The target is ribonuclease P protein component 4 from a Candidatus Aenigmatarchaeota archaeon, a subunit of the enzyme that trims the 5′ ends of precursor tRNAs. Its binding site is mostly helical, with a nonpolar surface set among many arginines. All structures and binding effects described here are inferred by computation, not observed in experiments.

Target sequence: MKAARSRSRRPQAWTNIAKERIGILVSLAEKEAKRHPERTKRYVDLARRIGMRYNVRLDKGTRIRICKECSSFLIPGYNCTVRTRSDKQSLVVTCNKCGSVKRYPYSKEKKA

Starting design: QEEEKKSARLKAALSEINDKLLTALEEVFDEIEKRGPDEDEEEDFLRLTDALASALSLIDLAEKLQ

The predicted pose of the binder on its target:
Amino acid sequence: MKAARSRSRRPQAWTNIAKERIGILVSLAEKEAKRHPERTKRYVDLARRIGMRYNVRLDKGTRIRICKECSSFLIPGYNCTVRTRSDKQSLVVTCNKCGSVKRYPYSKEKKA
Amino acid sequence: QEEEKKSARLKAALSEINDKLLTALEEVFDEIEKRGPDEDEEEDFLRLTDALASALSLIDLAEKLQ
């Protein structure tokens, strides 16, 4: 028996458009992060809201560079601190604006 | 001197337009999230986000000019 799973009325084209728009917003946030940090937060917020609405996840590299607490775009050495813990093989990212701390396994880019 | 002053005014004006576009997009999306809008409103919203990218490209161009 197949469970009735209602797909969104949205065609795949809307998901693709949303992906492109999210990419644009994240790129704008990166470009503006130092000069217009308040506008950057608005770009990031909008990208996250579009992703939630159209079921599009930000890619892994992008998610690491966004503070989930305050929506800042994180630039190491400018508004966040990135430390490696080689004894735990993890990356520790601290947002200097809100103090949020996130740990990431640092083998995420083994092939590069 | 006078050229730098004109460039600064243009950059400020484009930045203001960008902020207004962003505000408008945020307000439209607030309505979409609140009401649960139909296909046409969501497509219009997605098209409007492209306008934001165009506006910022103009700001980038203005920064590179004389």
């Amino acid at each position: 028996m197949k469970a009735a799973r209602s797909r969104s009325r949205r065609p795949q084209a809307w998901t693709n458009i949303a992906k492109e728009r999210i990419g644009i917003l994240v790129s704008l946030a990166e470009k503006e992060a130092k000069r217009h940090p308040e506008r950057t937060k608005r770009y990031v917020d909008l990208a996250r809201r579009i992703g939630m609405r159209y079921n599009v996840r930000l890619d892994k590299g992008t998610r690491i560079r966004i503070c989930k607490e305050c929506s800042s775009f994180l630039i190491p050495g400018y508004n966040c601190t990135v430390r490696t813990r080689s004894d735990k093989q993890s990356l520790v990212v601290t947002c200097n604006k809100c103090g949020s701390v996130k740990r990431y396994p640092y083998s995420k880019e083994k092939k590069a | 001197q006078e050229e730098e002053k004109k460039s600064a005014r243009l950059k400020a004006a484009l930045s203001e337009i960008n902020d207004k576009l962003l505000t408008a997009l945020e307000e439209v999306f607030d309505e979409i999230e609140k009401r649960g809008p139909d296909e046409d409103e969501e497509e219009d919203f997605l098209r409007l986000t492209d306008a934001l990218a165009s506006a910022l490209s103009l700001i980038d161009l203005a920064e590179k000019l004389q």

The binder is a 66-residue hairpin of two helices. Helix 1 runs along target R39, R42, Y43, L46 and R49, while helix 2 faces target W14, I17, R21, I24 and L28. Each mutant is compared with the parent sequence, the best design up to that point.

## Mutant 1: positions 22, 39 and 53

With L to Q at position 22, E to K at 39 and A to G at 53, the design is expected to be a weaker binder. Binder Q22 still lies against target R42 and Y43 and adds a backbone hydrogen bond to R42. In helix 2, however, K39 lets go of target W14 and G53 only grazes target I24. Lost packing, and glycine's poor helix propensity, may outweigh the new bond. The parent stays.

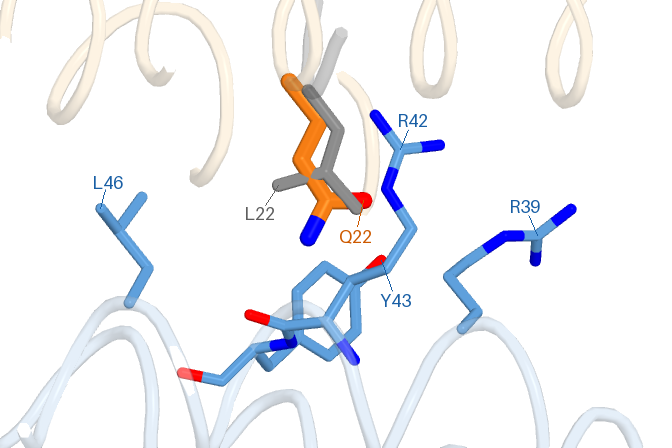
L to Q at binder position 22 near target R39, R42, Y43 and L46, with the old side chain gray, the new one orange and target residues blue. The close-ups each come from a single predicted structure, whose polar contacts are dashed; the text follows the consensus of the predictions, so the two can differ.

## Mutant 2: positions 23, 29 and 32

Substituting T to A at position 23, F to Y at 29 and I to M at 32 greatly improves the modelled interface. Binder A23 gives up a hydrogen bond to target R42, and Y29 keeps the phenylalanine's contacts with target L46 and I50. Where isoleucine hardly reached target R53, the longer M32 packs against it and makes a backbone hydrogen bond. That is a plausible source of the gain, though it is not isolated. This becomes the parent sequence.

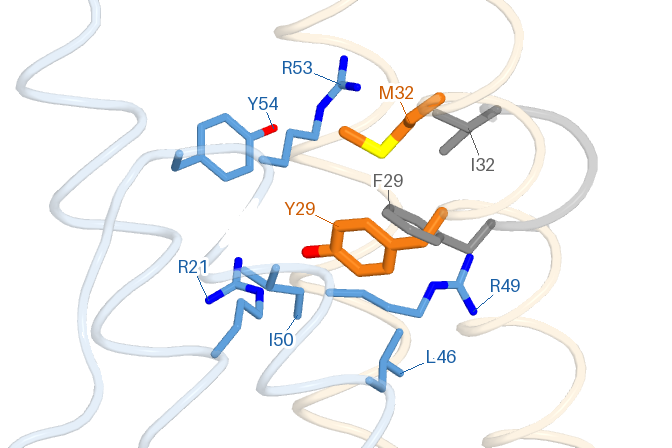
F to Y at position 29 and I to M at 32, with target L46, R49, I50, R53 and Y54.

## Mutant 3: positions 23, 43 and 63

A to T at position 23, E to R at 43 and E to D at 63 together score far below the parent. Binder T23 regains its hydrogen bond to target R42, and D63 withdraws from the like charge of target E32, both seemingly helpful. Binder R43 makes no lasting contact, but replacing an acid with a base near so positive a target may be costly. The substitutions are dropped.

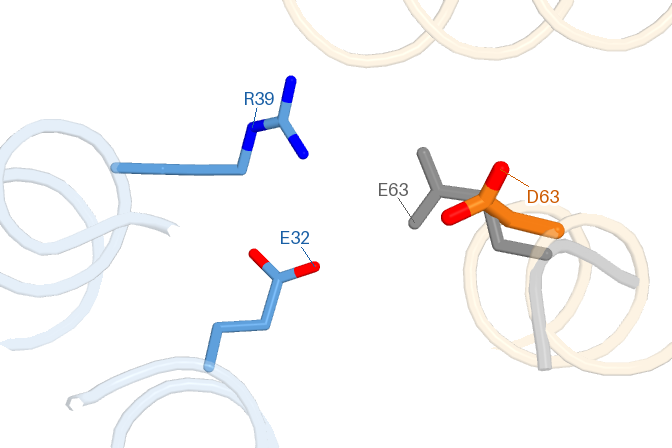
E to D at position 63, with target E32 and R39.

## Mutant 4: positions 46 and 54

The modelled interface deteriorates sharply with L to I at position 46 and S to N at 54. Binder I46 keeps target W14 and I17 but loses target Y54, while binder position 54 stays out of contact. The binder shifts, and its hydrogen bonds from M32 and G36 to target R53 and from E42 to target Y54 disappear. The new shape may fit poorly among these particular neighbours, and the parent is retained.

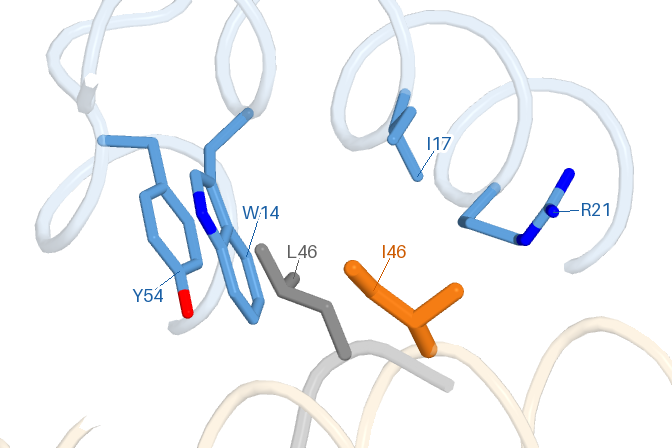
L to I at position 46, with target W14, I17, R21 and Y54.

## Mutant 5: positions 25, 29 and 32

Combining L to A at position 25, Y to W at 29 and M to S at 32 gives what is expected to be a much weaker binder. Binder W29 spreads onto target R49, R53 and Y54, but A25 scarcely reaches target L46 and S32 loses its hold on target R53. The larger ring apparently cannot make up for two shortened neighbours, so none is kept.

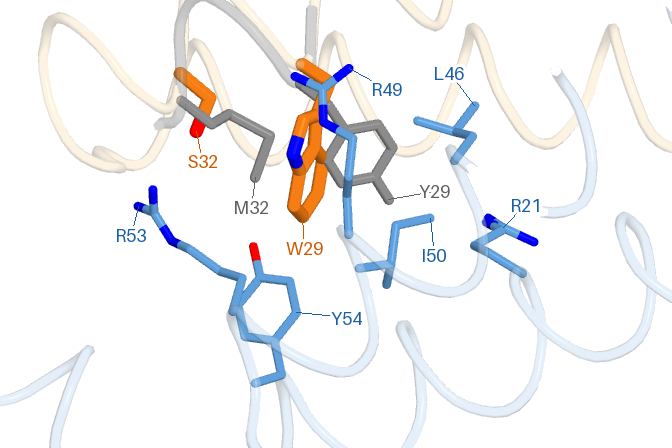
Y to W at position 29 and M to S at 32, with target L46, R49, I50, R53 and Y54.

## Mutant 6: positions 29, 30 and 63

Y to Q at position 29, D to E at 30 and E to W at 63 score about level with the parent, which stays. Binder Q29 covers target L46 and I50 as tyrosine did, suggesting that a ring is not essential. Binder E30 loses the salt bridge to target R49, while W63 rests on target R35, so a loss and a gain may cancel.

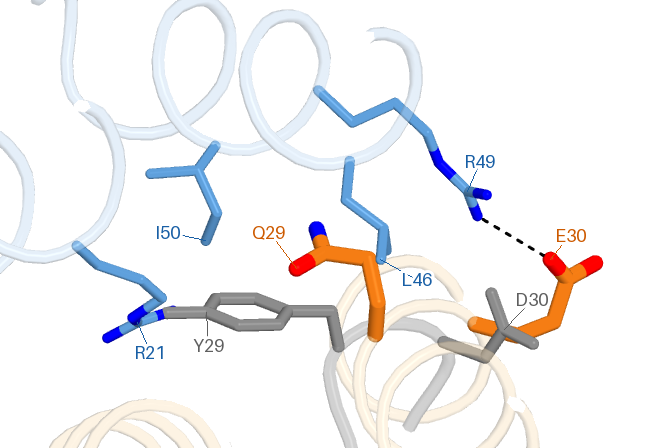
Y to Q at position 29 and D to E at 30, with target L46, R49 and I50.

## Mutant 7: positions 30 and 57

A mutant carrying D to E at position 30 and S to N at 57 scores below the parent and is set aside. This time binder E30 preserves the salt bridge to target R49, and N57 packs against target I24, which serine only brushed. The contacts do not explain the decline.

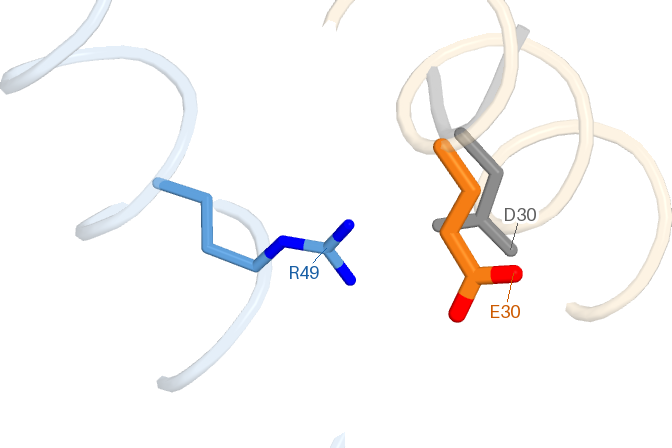
D to E at position 30, with target R49.

## Mutant 8: positions 25 and 39

L to A at position 25 with E to D at 39 makes the modelled interface deteriorate badly. Binder A25 again falls short of target L46, and D39 loses faint contacts with target R10 and W14. The binder moves, breaking the backbone hydrogen bond between its M32 and target R53. Both mutants with A25 fare poorly, which suggests that the leucine supplies useful nonpolar bulk. The parent stands.

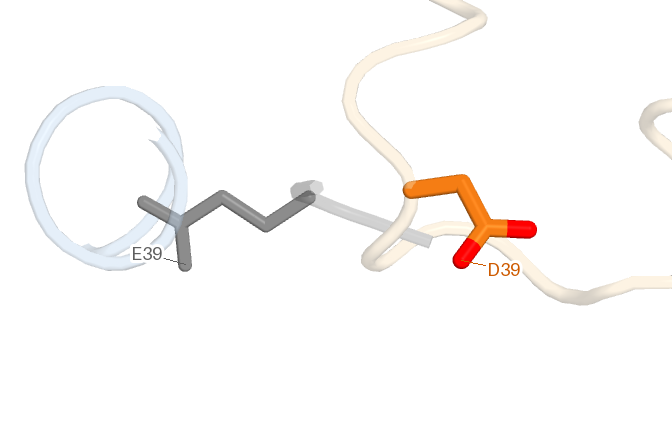
E to D at position 39, with the old binder overlaid on the new pose and no target residue near enough to draw.

## Mutant 9: positions 33, 46 and 57

With E to H at position 33, L to M at 46 and S to F at 57, we expect a far weaker binder. Binder M46 keeps the leucine's packing and adds a backbone hydrogen bond to target R21, while F57 merely skims the target. The clearest loss is the salt bridge from binder E33 to target R49, which a mostly neutral histidine does not replace. Nothing carries forward.

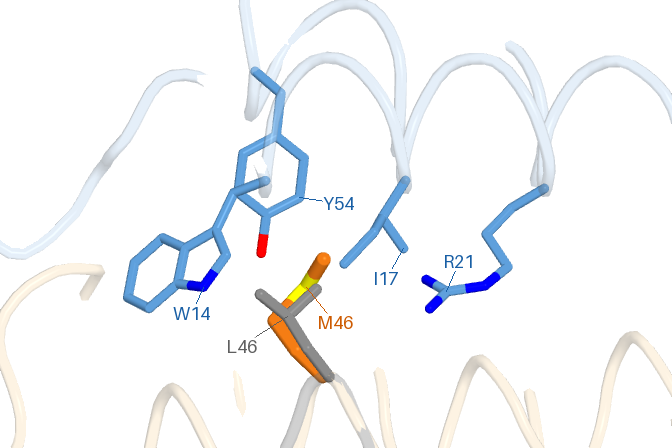
L to M at position 46, with target W14, I17, R21 and Y54.

## Mutant 10: positions 23, 37 and 50

The modelled interface is essentially unchanged by A to E at position 23, P to W at 37 and D to E at 50. Binder W37, in the loop, packs on target R53, whereas E50 still touches target R21 but loses the salt bridge. Binder E23 remains as marginal as alanine. The pose shifts with no net benefit, so the parent remains.

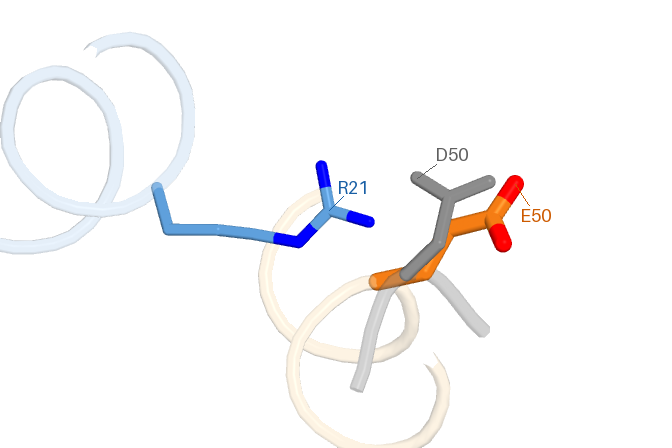
D to E at position 50, with target R21.

## Mutant 11: positions 22, 39 and 63

L to Y at position 22, E to A at 39 and E to Y at 63 score well below the parent and are discarded. Binder Y22 extends its packing from target R42 and Y43 to target L25 and L46, and hydrogen-bonds to the R42 backbone. Binder A39 and Y63 make only glancing contacts. The contacts offer little explanation, although removing two acids may reduce attraction to this basic surface.

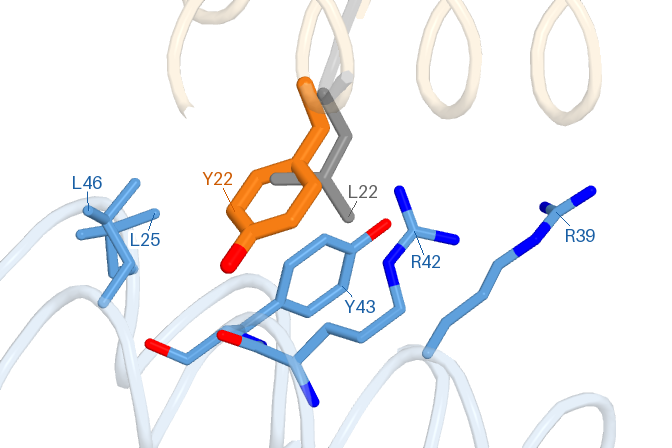
L to Y at position 22, with target L25, R39, R42, Y43 and L46.

## Mutant 12: positions 46 and 49

Introducing L to Y at position 46 and T to D at 49 yields a much weaker predicted binder. Binder Y46 hydrogen-bonds to target W14 but leaves target I17 and Y54, and D49 forms a salt bridge with target R21. The binder is displaced, and its E42 loses polar links to target R53 and Y54. Tyrosine may be too bulky here. The parent is kept.

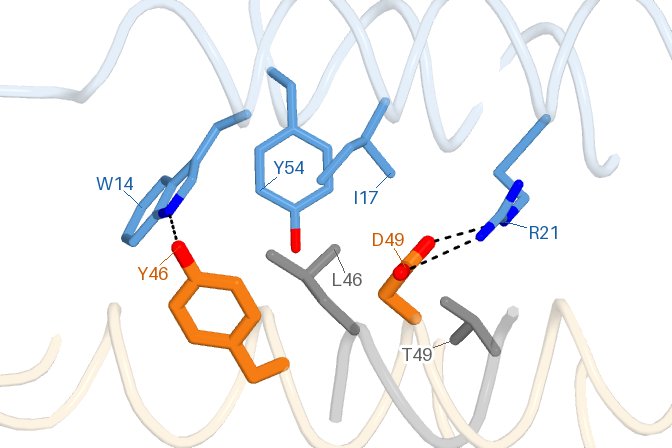
L to Y at position 46 and T to D at 49, with target W14, I17, R21 and Y54.

## Mutant 13: positions 15, 32 and 63

After S to P at position 15, M to Q at 32 and E to A at 63, the modelled interface deteriorates markedly. Binder P15 loses the serine's hydrogen bonds to target R39 and, lacking an amide hydrogen, probably disturbs helix 1. Binder Q32 packs on target R53 without the backbone bond, and A63 makes no lasting contact. These are not retained.

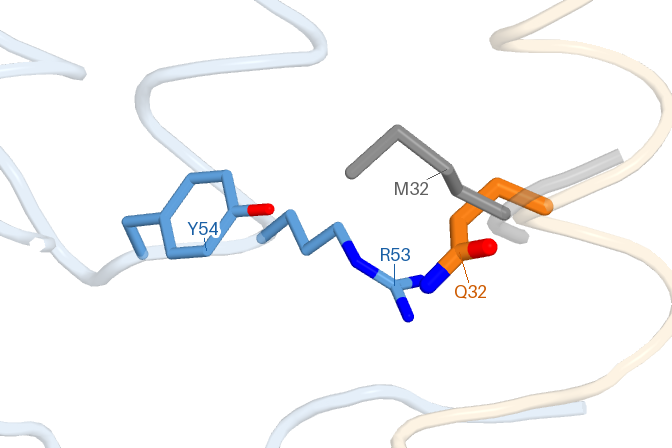
M to Q at position 32, with target R53 and Y54.

## Mutant 14: positions 42 and 46

E to V at position 42 with L to I at 46 scores above the parent. Binder V42 trades polar links to target R53 and Y54 for packing on target W14 and I17. Binder I46 lies against target I17 and R21, with a backbone hydrogen bond to R21. The binder resettles, with its M32 leaving target R53 and its Y29 reaching target Y54. Isoleucine also appeared in the poorly scoring mutant 4, so its value seems to depend on its partners. This is the new parent sequence.

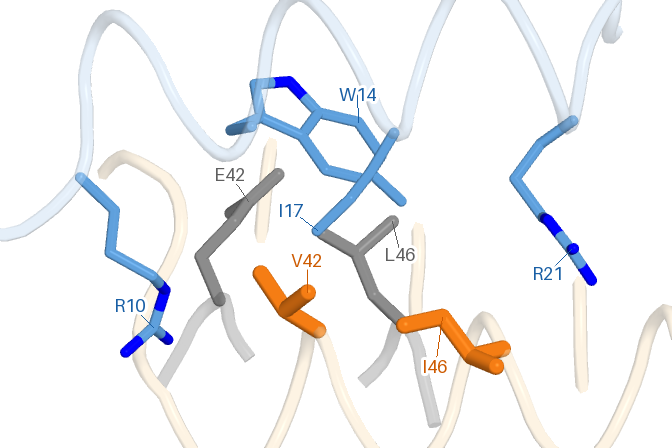
E to V at position 42 and L to I at 46, with target R10, W14, I17 and R21 and the old binder overlaid on the new pose.

## Mutant 15: positions 42 and 46

V to T at position 42 and I to V at 46 give a design expected to be a weaker binder. Binder T42 swaps a methyl for a hydroxyl and only brushes target W14 and I17. The shorter V46 keeps target R21 but loses I17. This patch appears to need full nonpolar coverage, and the parent holds.

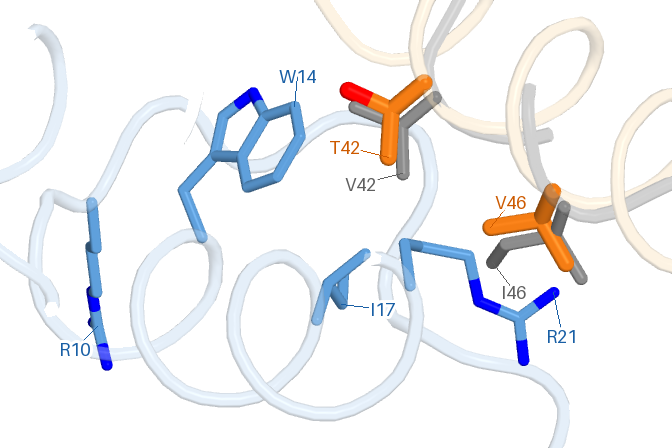
V to T at position 42 and I to V at 46, with target R10, W14, I17 and R21.

## Mutant 16: positions 10, 23 and 63

L to M at position 10, A to T at 23 and E to D at 63 score on a par with the parent, which stays. Binder position 10 remains off the interface, and T23 hydrogen-bonds to target R42. Either acid at binder position 63 now pairs with target R35. Tolerance of T23 and D63 casts suspicion on binder R43 in mutant 3, though the parent differed.

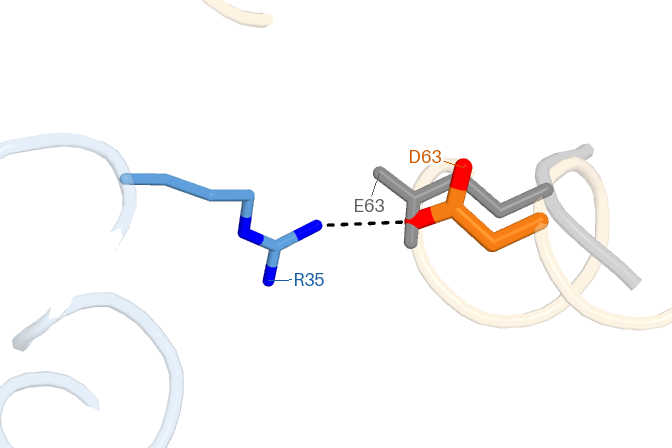
E to D at position 63, with target R35.

## Mutant 17: positions 15, 18 and 38

The modelled interface improves with S to N at position 15, N to M at 18 and D to S at 38. Binder N15 keeps the hydrogen bonds to target H36 and R39, M18 packs on R39 as asparagine did, and S38 stays clear in the loop. Methionine may suit the helix and the arginine's aliphatic stem better, but the contacts alone do not explain the gain. All three enter the parent sequence.

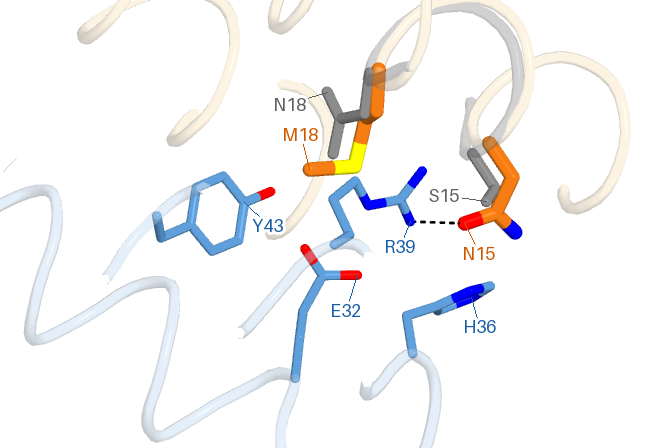
S to N at position 15 and N to M at 18, with target E32, H36, R39 and Y43.

## Mutant 18: positions 58, 60 and 63

With L to K at position 58, D to Q at 60 and E to D at 63, the design is expected to bind about as well as the parent, which is retained. Binder position 58 stays off the target. Binder Q60 loses the salt bridge to target R35 while D63 keeps one, so a single acid may suffice here.

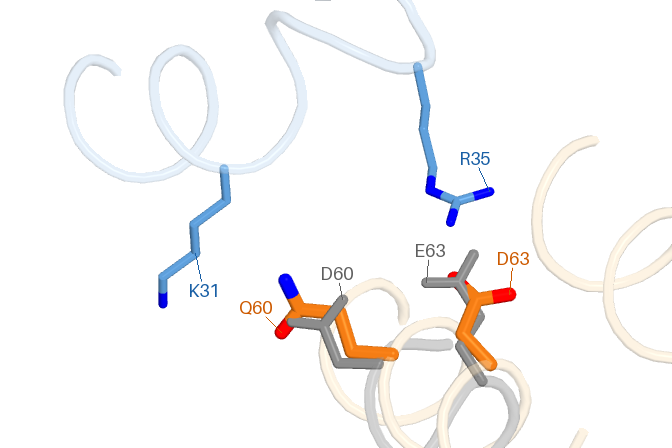
D to Q at position 60 and E to D at 63, with target K31 and R35.

## Mutant 19: positions 45, 49 and 59

F to R at position 45, T to I at 49 and I to V at 59 score far below the parent and are rejected. The complex cannot be modelled reliably, so the new contacts are unknown. Binder F45 had packed among target W14, R21, L46 and I50, T49 had hydrogen-bonded to R21, and I59 was peripheral. Placing a positive charge in a largely nonpolar pocket beside an arginine is the likeliest problem.

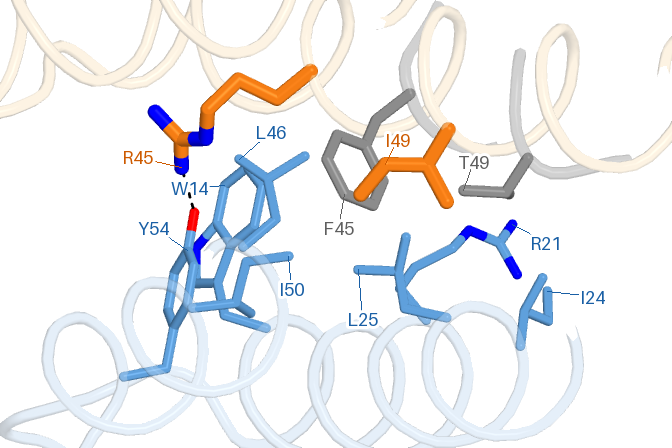
F to R at position 45 and T to I at 49, with target W14, R21, L46, I50 and Y54.

## What the target wants

The best design is mutant 17, which also carries the substitutions of mutants 2 and 14. It scores far above the start, and its interface is predicted with confidence.

Final design: QEEEKKSARLKAALNEIMDKLLAALEEVYDEMEKRGPSEDEVEDFIRLTDALASALSLIDLAEKLQ

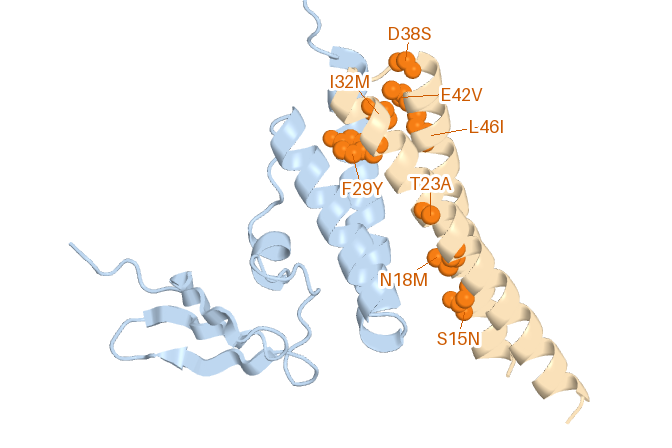
The final complex, with the target pale blue, the binder pale orange and side chains that differ from the start as orange spheres.

The predictions favor a nonpolar core. Binder M32, P37, V42, F45 and I46 cover the patch around target W14 and I17, with V42 and I46 favored as a pair. Binder L25, Y29 and F45 meet target L46, while L22 lies on target Y43, and L52 and L56 on target L28.

Around that core, they favor acids and hydrogen-bonding side chains facing the arginines. Binder N15 and D19 engage target R39, with M18 packed alongside. Binder E26 pairs with target R42, D30 and E33 with target R49, T49 and D50 with target R21, and D60 and E63 with target R35. Binder positions 23 and 63 seem tolerant.

Because substitutions came in groups, the warnings are inferences. The predictions argue against shrinking binder positions 25, 32 or 46, placing threonine at 42 or tyrosine at 46, putting proline or glycine within the helices, removing the acid at 33, and adding positive charge at 39, 43 or 45.